Residue swaps in a minibinder against a CbrC family protein

The target was a CbrC family protein from Streptomyces justiciae.

Target sequence: MSPELPVFRYHLDPIASGSVRESAETCACCDRATGWIYTASFYTAEDVSGRFCPWCIADGSAAGRFAGEFMDSYGLAGVSEEILHEVTRRTPGFHAWQDPHRLVHCDDAAAFIGEVGHGELAAHPEALDQLRQDLRIGGRHDAAQFEQFLTHLGEGATAMLFRCTVCGTHLAYADAS

Starting binder sequence: QNEDEDDFALLLMLFLIFERQFERSKRKFEYRREKGLKPNGGGNETDEERFEEMEERYERFMEEFEELLRRNQ

Here is the predicted structure of the unmutated complex.
């Protein structure tokens, strides 16, 4: 049985997403070998030797001590300063080939679920519909061509899946390598 | 004939994804540079090196895509 990690409102399963993994590495913030380490990006003007455990992310001590951010606020227009602070300073970021970004819905940041393929995405028709609308080109598209695109997830594109923290709908954006 | 149109539509979707992704990465890079933020964690590559590499990939993709558009006029 895994120890209970902190619960993150904006990142539902950081183990499954690969952002947090088991490690004997000592946390650069609390100096303890907590058993878990954050593996994605952290941005600061300071030199940081090492990485952080998820507990020092959740309580804000890592971002505070090292004056940094786990994800910048680009694309979060319209959310409150409190939400921005939680997302950038108290939420683990996630891996992407091209700088990750967060989706917004219902005036709140959406919660990151993970990088998904066609099968997982198909379980969320609302996210499929939203992605289809986002990928319309010149008014020329049809269901067969979008379905063909979905079969290419994992070859040169992937989907980043989110859930609205207010209404529970699912959202996605496509990421390319 | 329909396969050629389906392939072209797929390439347009991939172009749209890549273009949006590149514009976001550019804005994020500019944000971090203006604030003096640098990445920690992962490899030793600087933020400038990461962005330059992405810029090169985007330019190559754009050249190929523009050539494809020219051939399909």
């Amino acid at each position: 049985m895994s120890p209970e990690l902190p619960v993150f409102r904006y990142h539902l399963d950081p183990i499954a997403s690969g952002s947090v993994r088991e490690s004997a590495e000592t946390c650069a913030c609390c100096d303890r070998a907590t058993g878990w380490i954050y593996t994605a990006s952290f941005y600061t003007a300071e030199d940081v030797s090492g990485r952080f455990c998820p507990w020092c992310i959740a309580d804000g001590s890592a971002a505070g001590r090292f004056a940094g951010e786990f994800m910048d606020s680009y694309g979060l227009a319209g959310v409150s300063e409190e939400i921005l602070h939680e997302v950038t300073r108290r939420t683990p970021g996630f891996h992407a080939w091209q700088d990750p970004h967060r989706l917004v819905h219902c005036d709140d940041a959406a919660a990151f679920i993970g990088e998904v393929g066609h099968g997982e995405l198909a379980a969320h028709p609302e996210a499929l519909d939203q992605l289809r609308q986002d990928l319309r080109i010149g008014g020329r598209h049809d269901a067969a061509q979008f379905e063909q695109f979905l079969t290419h997830l994992g070859e040169g594109a992937t989907a980043m899946l989110f859930r609205c923290t207010v209404c529970g709908t699912h959202l996605a954006y496509a990421d390319a390598s | 004939q329909n396969e050629d149109e389906d392939d072209f539509a797929l390439l347009l979707m991939l172009f749209l994804i890549f273009e949006r992704q590149f514009e976001r990465s550019k804005r994020k890079f500019e944000y971090r540079r203006e604030k003096g933020l640098k990445p920690n964690g992962g490899g030793n590559e600087t933020d400038e090196e990461r962005f330059e590499e992405m810029e090169e990939r985007y330019e190559r993709f754009m050249e190929e895509f523009e050539e494809l558009l020219r051939r399909n006029q």

All structures and binding effects described here were computed, and none was measured.

Trial 1 combined p.Met13Phe and p.Gln21Glu. Binder Met13 lay against target Ile137, Gln145, Phe146 and Phe149, while binder Gln21 hydrogen-bonded to target Asp175 and the Ala176 backbone. Predicted binding was essentially unchanged, so the starting sequence remained the working design. Phe13 reached target Leu135 and His141, and Glu21 bonded to target His101 but sat near the like charge of Asp175. Gains and losses may have cancelled.

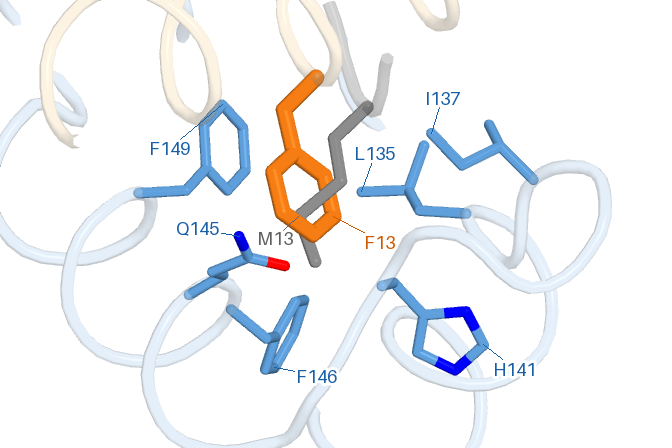
The p.Met13Phe swap, with the old side chain gray, the new one orange, and target residues including Phe146 and Phe149 blue. Each close-up shows one of several predicted models, with close polar atoms joined by dashes; the discussion ignores those that don't recur across predictions.

Trial 2 paired p.Met13Phe with p.Phe18Tyr, where the binder's Phe18 only grazed target Gln98. Predicted binding improved, and both swaps were kept. Phe13 made the same contacts as in trial 1, while Tyr18 rested on target Ala176 and Ser177 and hydrogen-bonded to the latter's backbone. That added attachment may have helped, though neither swap was tested alone.

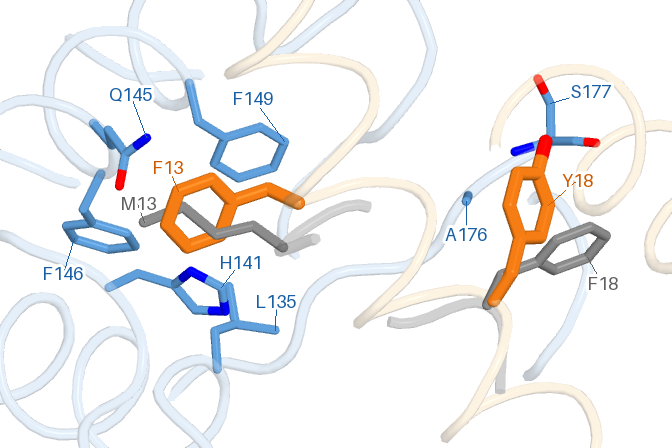
The p.Met13Phe and p.Phe18Tyr swaps with target Phe146, Phe149, Ala176 and Ser177.

Trial 3 made p.Leu10Tyr, replacing a leucine that touched target Phe149 and His152. The swap was predicted to strengthen binding and joined the working design. Tyr10 retained only Phe149, while binder Lys28 and Arg32 gained salt bridges to target Asp72 and Asp99, respectively. A ring with a polar edge may suit this spot, although the local contacts did not explain the gain.

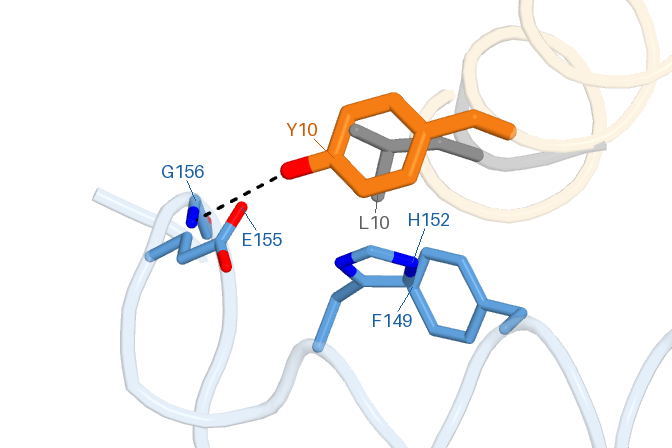
The p.Leu10Tyr swap with target Phe149 and His152.

Trial 4 introduced p.Ala9Val and p.Arg24Glu. Binder Ala9 scarcely reached target Gln145, whereas Arg24 leaned on target His101 and formed a salt bridge with Asp134. Predicted binding was reduced, and the pair was dropped. Val9 contacted target Gln145 and Gln148, and Glu24 hydrogen-bonded to His101. Reversing the charge removed the salt bridge, a plausible cause of the decline.

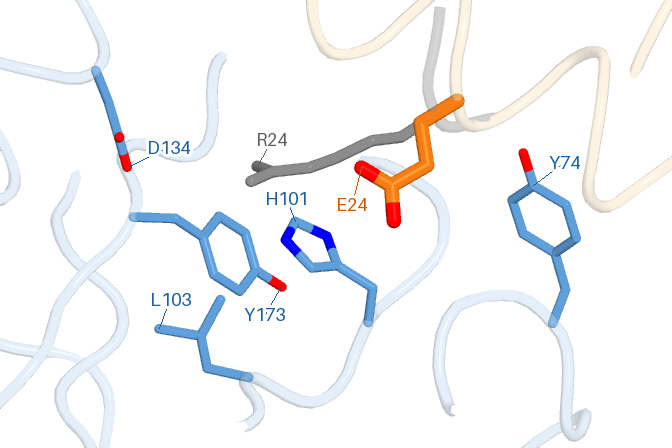
The p.Arg24Glu swap with target His101 and Asp134.

Trial 5, p.Ile17Val, shortened a side chain nestled among target Leu135, Phe149, Ala174, Asp175 and Ala176. It was predicted to be neutral, and Ile17 stayed. Valine still reached Leu135, Phe149 and Ala174, which probably preserved the most useful hydrophobic packing.

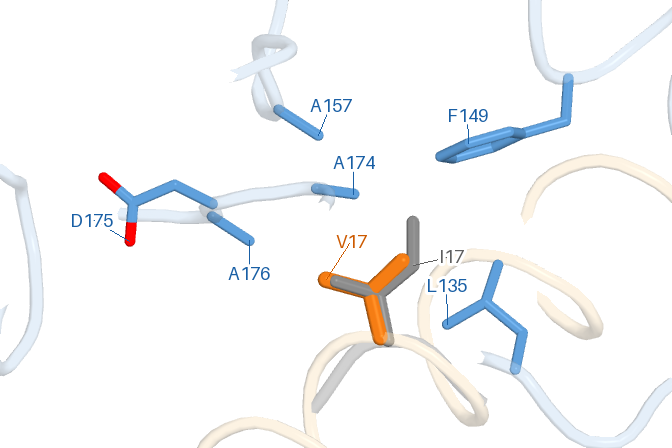
The p.Ile17Val swap with target Leu135, Phe149 and Ala174.

Trial 6 tested p.Tyr10His and p.Leu37Ile. Binder Tyr10 touched target Phe149, and Leu37, in a binder loop, touched target Tyr43 and Thr44. Predicted binding was about the same, and neither swap was adopted. Both replacements kept those partners, suggesting that these sites tolerate related side chains.

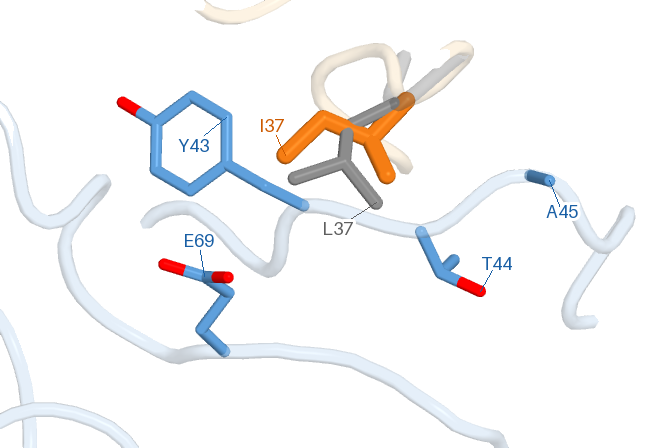
The p.Leu37Ile swap with target Tyr43 and Thr44.

Trial 7 combined p.Tyr10Phe, beside target Phe149, with p.Leu14Phe, where leucine brushed target Phe149, Gly156, Ala157 and Ala176. The pair was predicted to weaken binding and was discarded. Phe10 added target His152 and Phe14 settled on Ala176, while binder Tyr18 lost its Ala176 contact and Ser177 hydrogen bond. The bulkier Phe14 may have displaced its neighbour, though removing the Tyr10 hydroxyl could also have mattered.

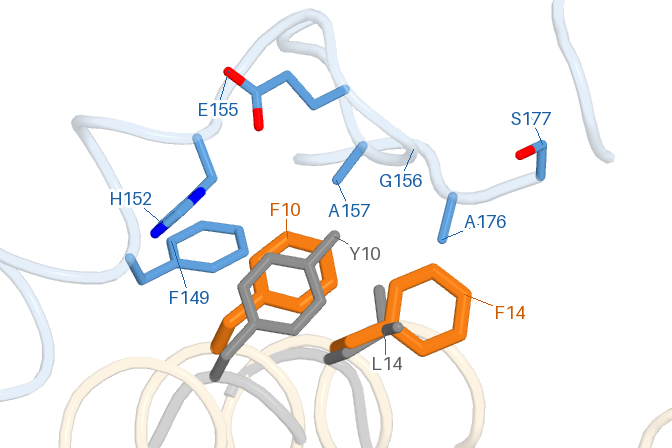
The p.Tyr10Phe and p.Leu14Phe swaps with target Phe149, His152 and Ala176.

Trial 8 made p.Tyr10Met, again beside target Phe149, and p.Asn40Glu. Asn40, on the binder's strand, paired backbones with target Phe42 and both touched Val48 and bonded to its backbone. The swaps were predicted to be deleterious and were left out. Met10 added target His152. Glu40 kept the strand pairing but lost the Val48 hydrogen bond and approached target Asp47, so charge repulsion may have contributed.

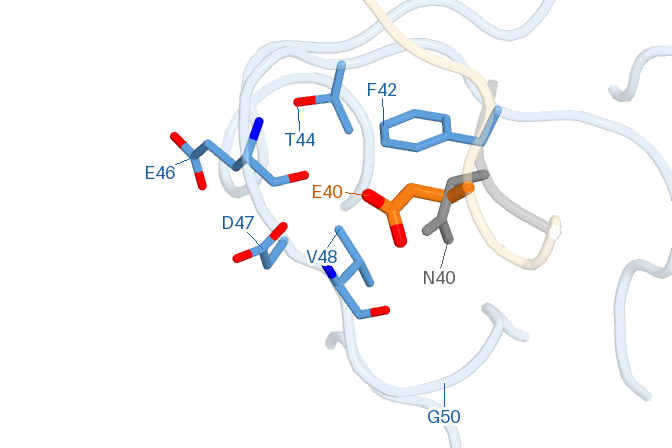
The p.Asn40Glu swap with target Phe42, Asp47 and Val48.

Trial 9 changed the same asparagine, next to target Phe42 and Val48, through p.Asn40Tyr alone. Predicted binding was greatly reduced, and Asn40 stayed. The binder shifted, and Tyr40 lay against target Tyr43, Glu69 and Asp72, without the Phe42 pairing. In this sequence, the large ring seemed hard to accommodate without disturbing other contacts.

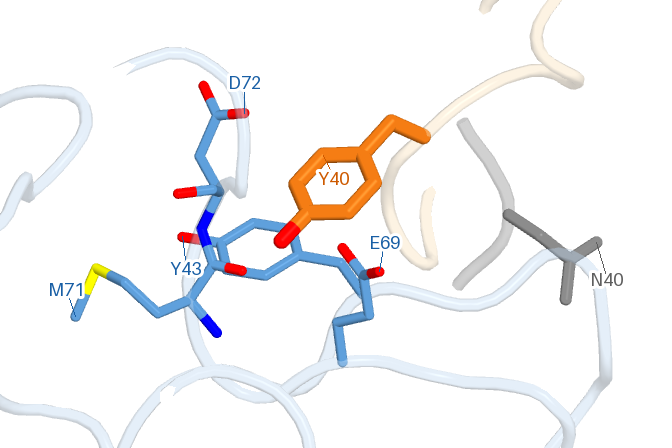
The p.Asn40Tyr swap with target Tyr43, Glu69 and Asp72, the old binder overlaid on the new pose.

Trial 10 joined p.Tyr18Phe to p.Arg32Asn. Binder Tyr18 bonded to the target's Ser177 backbone, and Arg32 touched target Tyr43 and formed salt bridges with Asp72 and Asp99. Predicted binding was reduced, so the working design stood. Phe18 kept its packing without the hydrogen bond, and the short, uncharged Asn32 lost both salt bridges. Either loss could explain the result.

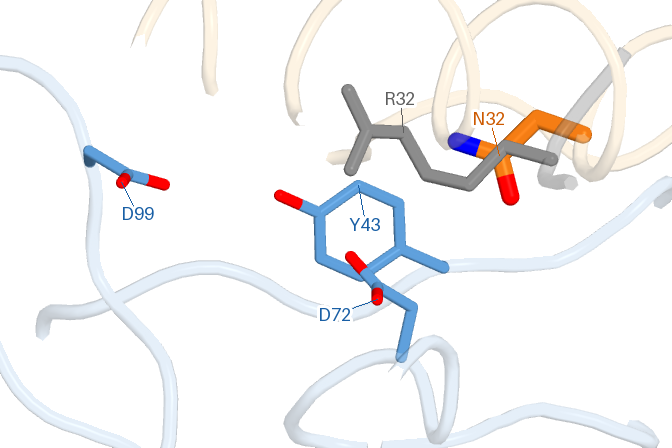
The p.Arg32Asn swap with target Tyr43, Asp72 and Asp99.

Trial 11 introduced p.Ala9Tyr and p.Leu14His in the binder's first helix. Both old residues made only glancing contact, Ala9 with target Gln145 and Leu14 around target Gly156. The pair was predicted to be beneficial and was carried forward. Tyr9 lay along target His141, Asp142 and Gln145, hydrogen-bonding to Asp142, and binder Glu5 gained a bond to His141. His14 bonded to the target backbone at Gly156 and Ser177, while binder Tyr18 gave up its Ser177 bond. Filling these loose sites with polar rings probably helped, but their separate contributions were unknown.

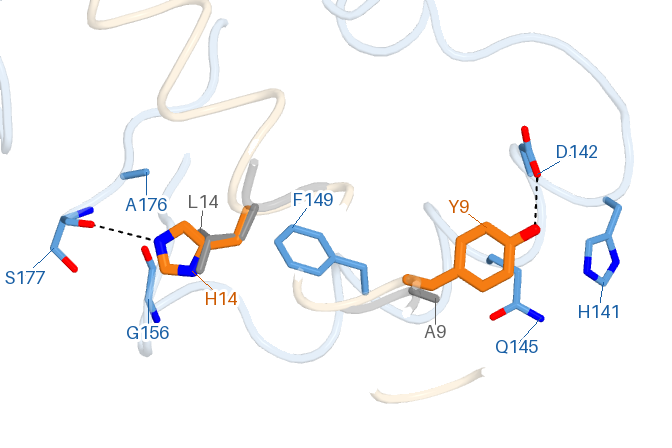
The p.Ala9Tyr and p.Leu14His swaps with target His141, Asp142, Gly156 and Ser177.

Trial 12 tested p.Glu5Thr and p.Lys28Asn. Binder Glu5 bonded to target His141. Binder Lys28 formed a salt bridge with target Asp72, bonded to the Pro100 backbone and touched Tyr74, Asp99 and His101. The swaps were predicted to weaken binding and were set aside. Thr5 had no lasting contact, and Asn28 merely touched Asp72, suggesting that reach and charge mattered at one or both sites.

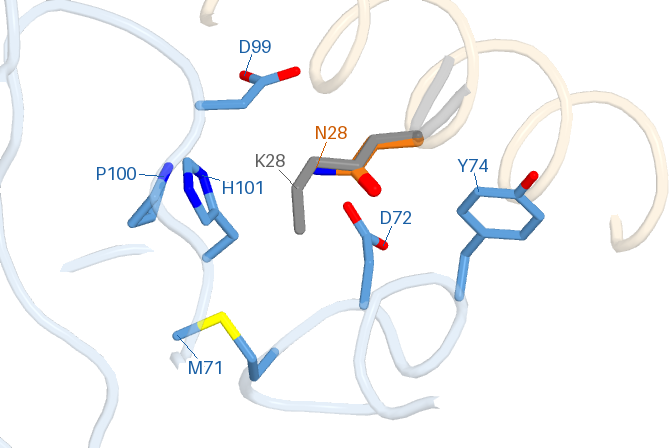
The p.Lys28Asn swap with target Asp72, Tyr74, Asp99 and Pro100.

Trial 13 combined p.Ile17Val, at the contact with target Leu135 and Phe149, and p.Asn40Tyr, at the contact with target Phe42 and Val48. Predicted binding fell sharply, and neither was kept. Val17 retained its partners. Tyr40 held the strand pairing and added target Thr44, Glu46 and Asp47, but binder Glu5 and Tyr9 lost their hydrogen bonds. The earlier single swaps pointed to Tyr40 as the likelier cause.

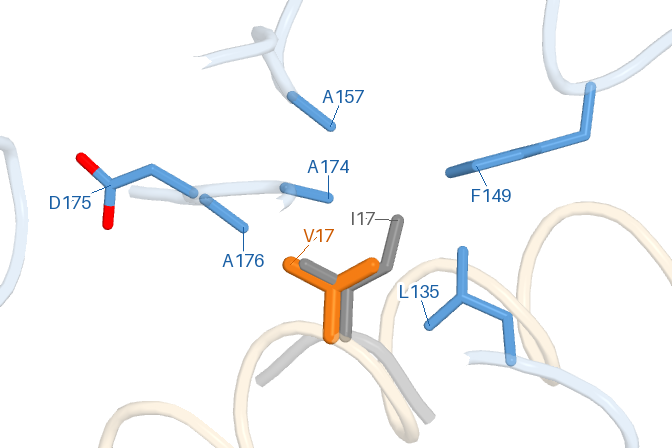
The p.Ile17Val swap with target Leu135, Phe149 and Ala176.

Trial 14 made p.Lys38Ser and p.Phe61Tyr. Binder Lys38 bonded to the target backbone at Thr44 and Ala45 and formed a salt bridge with Asp47, while Phe61, in the second helix, skimmed target Ser177. With predicted binding roughly unchanged, the working design stood. Ser38 kept only the Thr44 backbone pairing, and Tyr61 bonded to the Ser177 backbone. Either the lysine side chain mattered little or the new bond offset its loss.

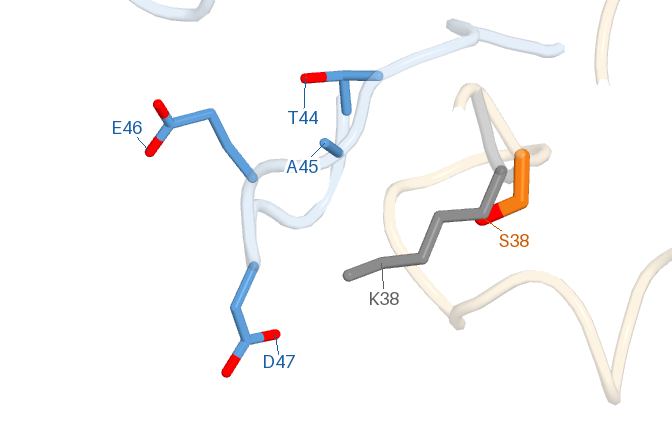
The p.Lys38Ser swap with target Thr44, Ala45 and Asp47.

Trial 15 paired p.Asn40Tyr with p.Met54Gln. Binder Asn40 adjoined target Phe42 and Val48, and Met54, in the second helix, rested on target Gln98. The pair was predicted to be strongly deleterious and was rejected. Tyr40 moved onto target Tyr43 and Thr44, and Gln54 hardly reached Gln98. Losing the Phe42 pairing and the hydrogen bonds from binder Glu5 and Tyr9 may have contributed.

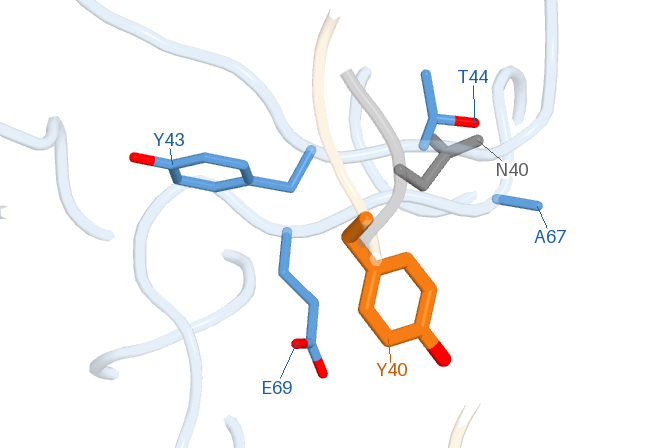
The p.Asn40Tyr swap with target Tyr43 and Thr44, the old binder overlaid on the new pose.

Trial 16 tried p.Leu16Ala, where leucine lightly touched target Leu135 and Ile137, with p.Asn40Tyr beside target Phe42 and Val48. Predicted binding was much weaker, and both were dropped. Ala16 contacted Ile137, while Tyr40 kept the Phe42 pairing and touched target Val48 and Ser49. These local contacts did not explain the decline, but binder Glu5 and Tyr9 again lost their bonds, and Arg20 its salt bridge to target Asp134.

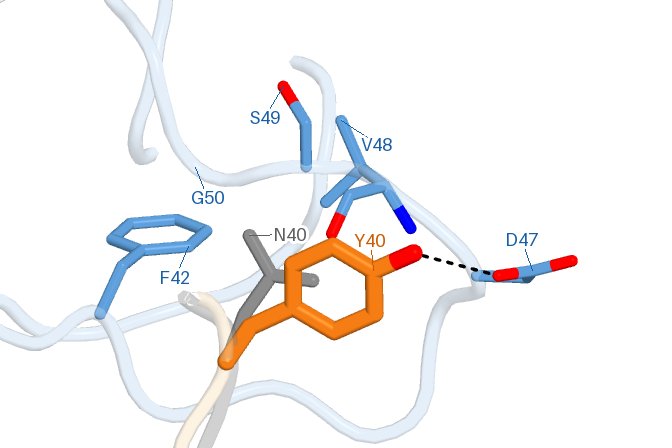
The p.Asn40Tyr swap with target Phe42, Val48 and Ser49.

Trial 17 changed strand neighbours through p.Pro39His and p.Asn40Tyr. Binder Pro39 sat on target Tyr43, and Asn40 on target Val48. The pair was predicted to be neutral and was not adopted. His39 kept Tyr43 and hydrogen-bonded to target Ser41, while Tyr40 bonded to the target backbone at Phe42, Glu46 and Val48. Replacing the rigid proline may have helped the strand accommodate tyrosine. Binder Glu5 and Tyr9 lost their bonds here too, so that loss alone could not explain the earlier large declines.

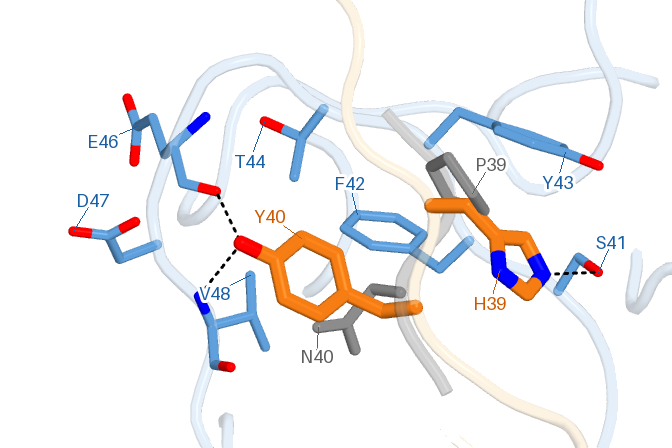
The p.Pro39His and p.Asn40Tyr swaps with target Ser41, Phe42, Tyr43 and Val48.

The best design overall was the working design from trial 11, carrying p.Ala9Tyr, p.Leu10Tyr, p.Met13Phe, p.Leu14His and p.Phe18Tyr. Its predicted binding was greatly improved over the start, and its interface was modelled with confidence.

Final binder sequence: QNEDEDDFYYLLFHFLIYERQFERSKRKFEYRREKGLKPNGGGNETDEERFEEMEERYERFMEEFEELLRRNQ

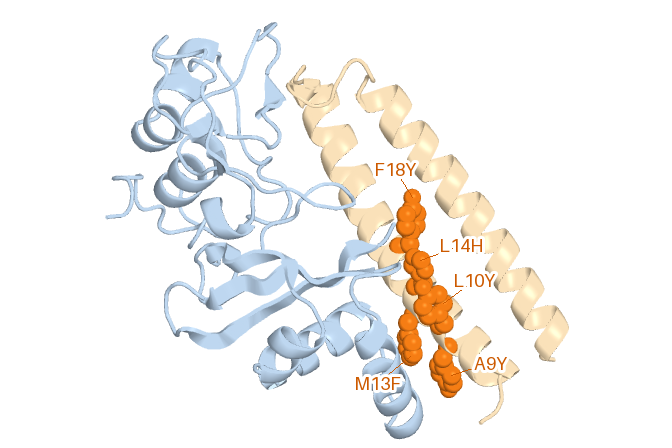
The final complex, with the target pale blue, the binder pale orange and side chains that differ from the start as orange spheres.

Against this target, the predictions favored a first helix with hydrophobic side chains at binder positions 13 and 17, covering the patch around target Phe149. Phenylalanine served at 13, and isoleucine or valine at 17. Around them, the predictions favored rings with polar groups: tyrosine at 9, 10 and 18, and histidine at 14. Only the gain from Tyr10 was isolated by a single swap.

Farther along that helix, the predictions favored keeping long, positive side chains at binder positions 24, 28 and 32, facing target Asp134, Asp72 and Asp99. Shortening them to neutral or acidic residues looked best avoided, although each such swap came with another. On the binder's strand, the models favored backbone pairing from positions 38 and 40 to target Thr44 and Phe42, with the small, neutral asparagine at 40. They argued against glutamate there, near target Asp47, and strongly against tyrosine, which was tolerated only alongside His39.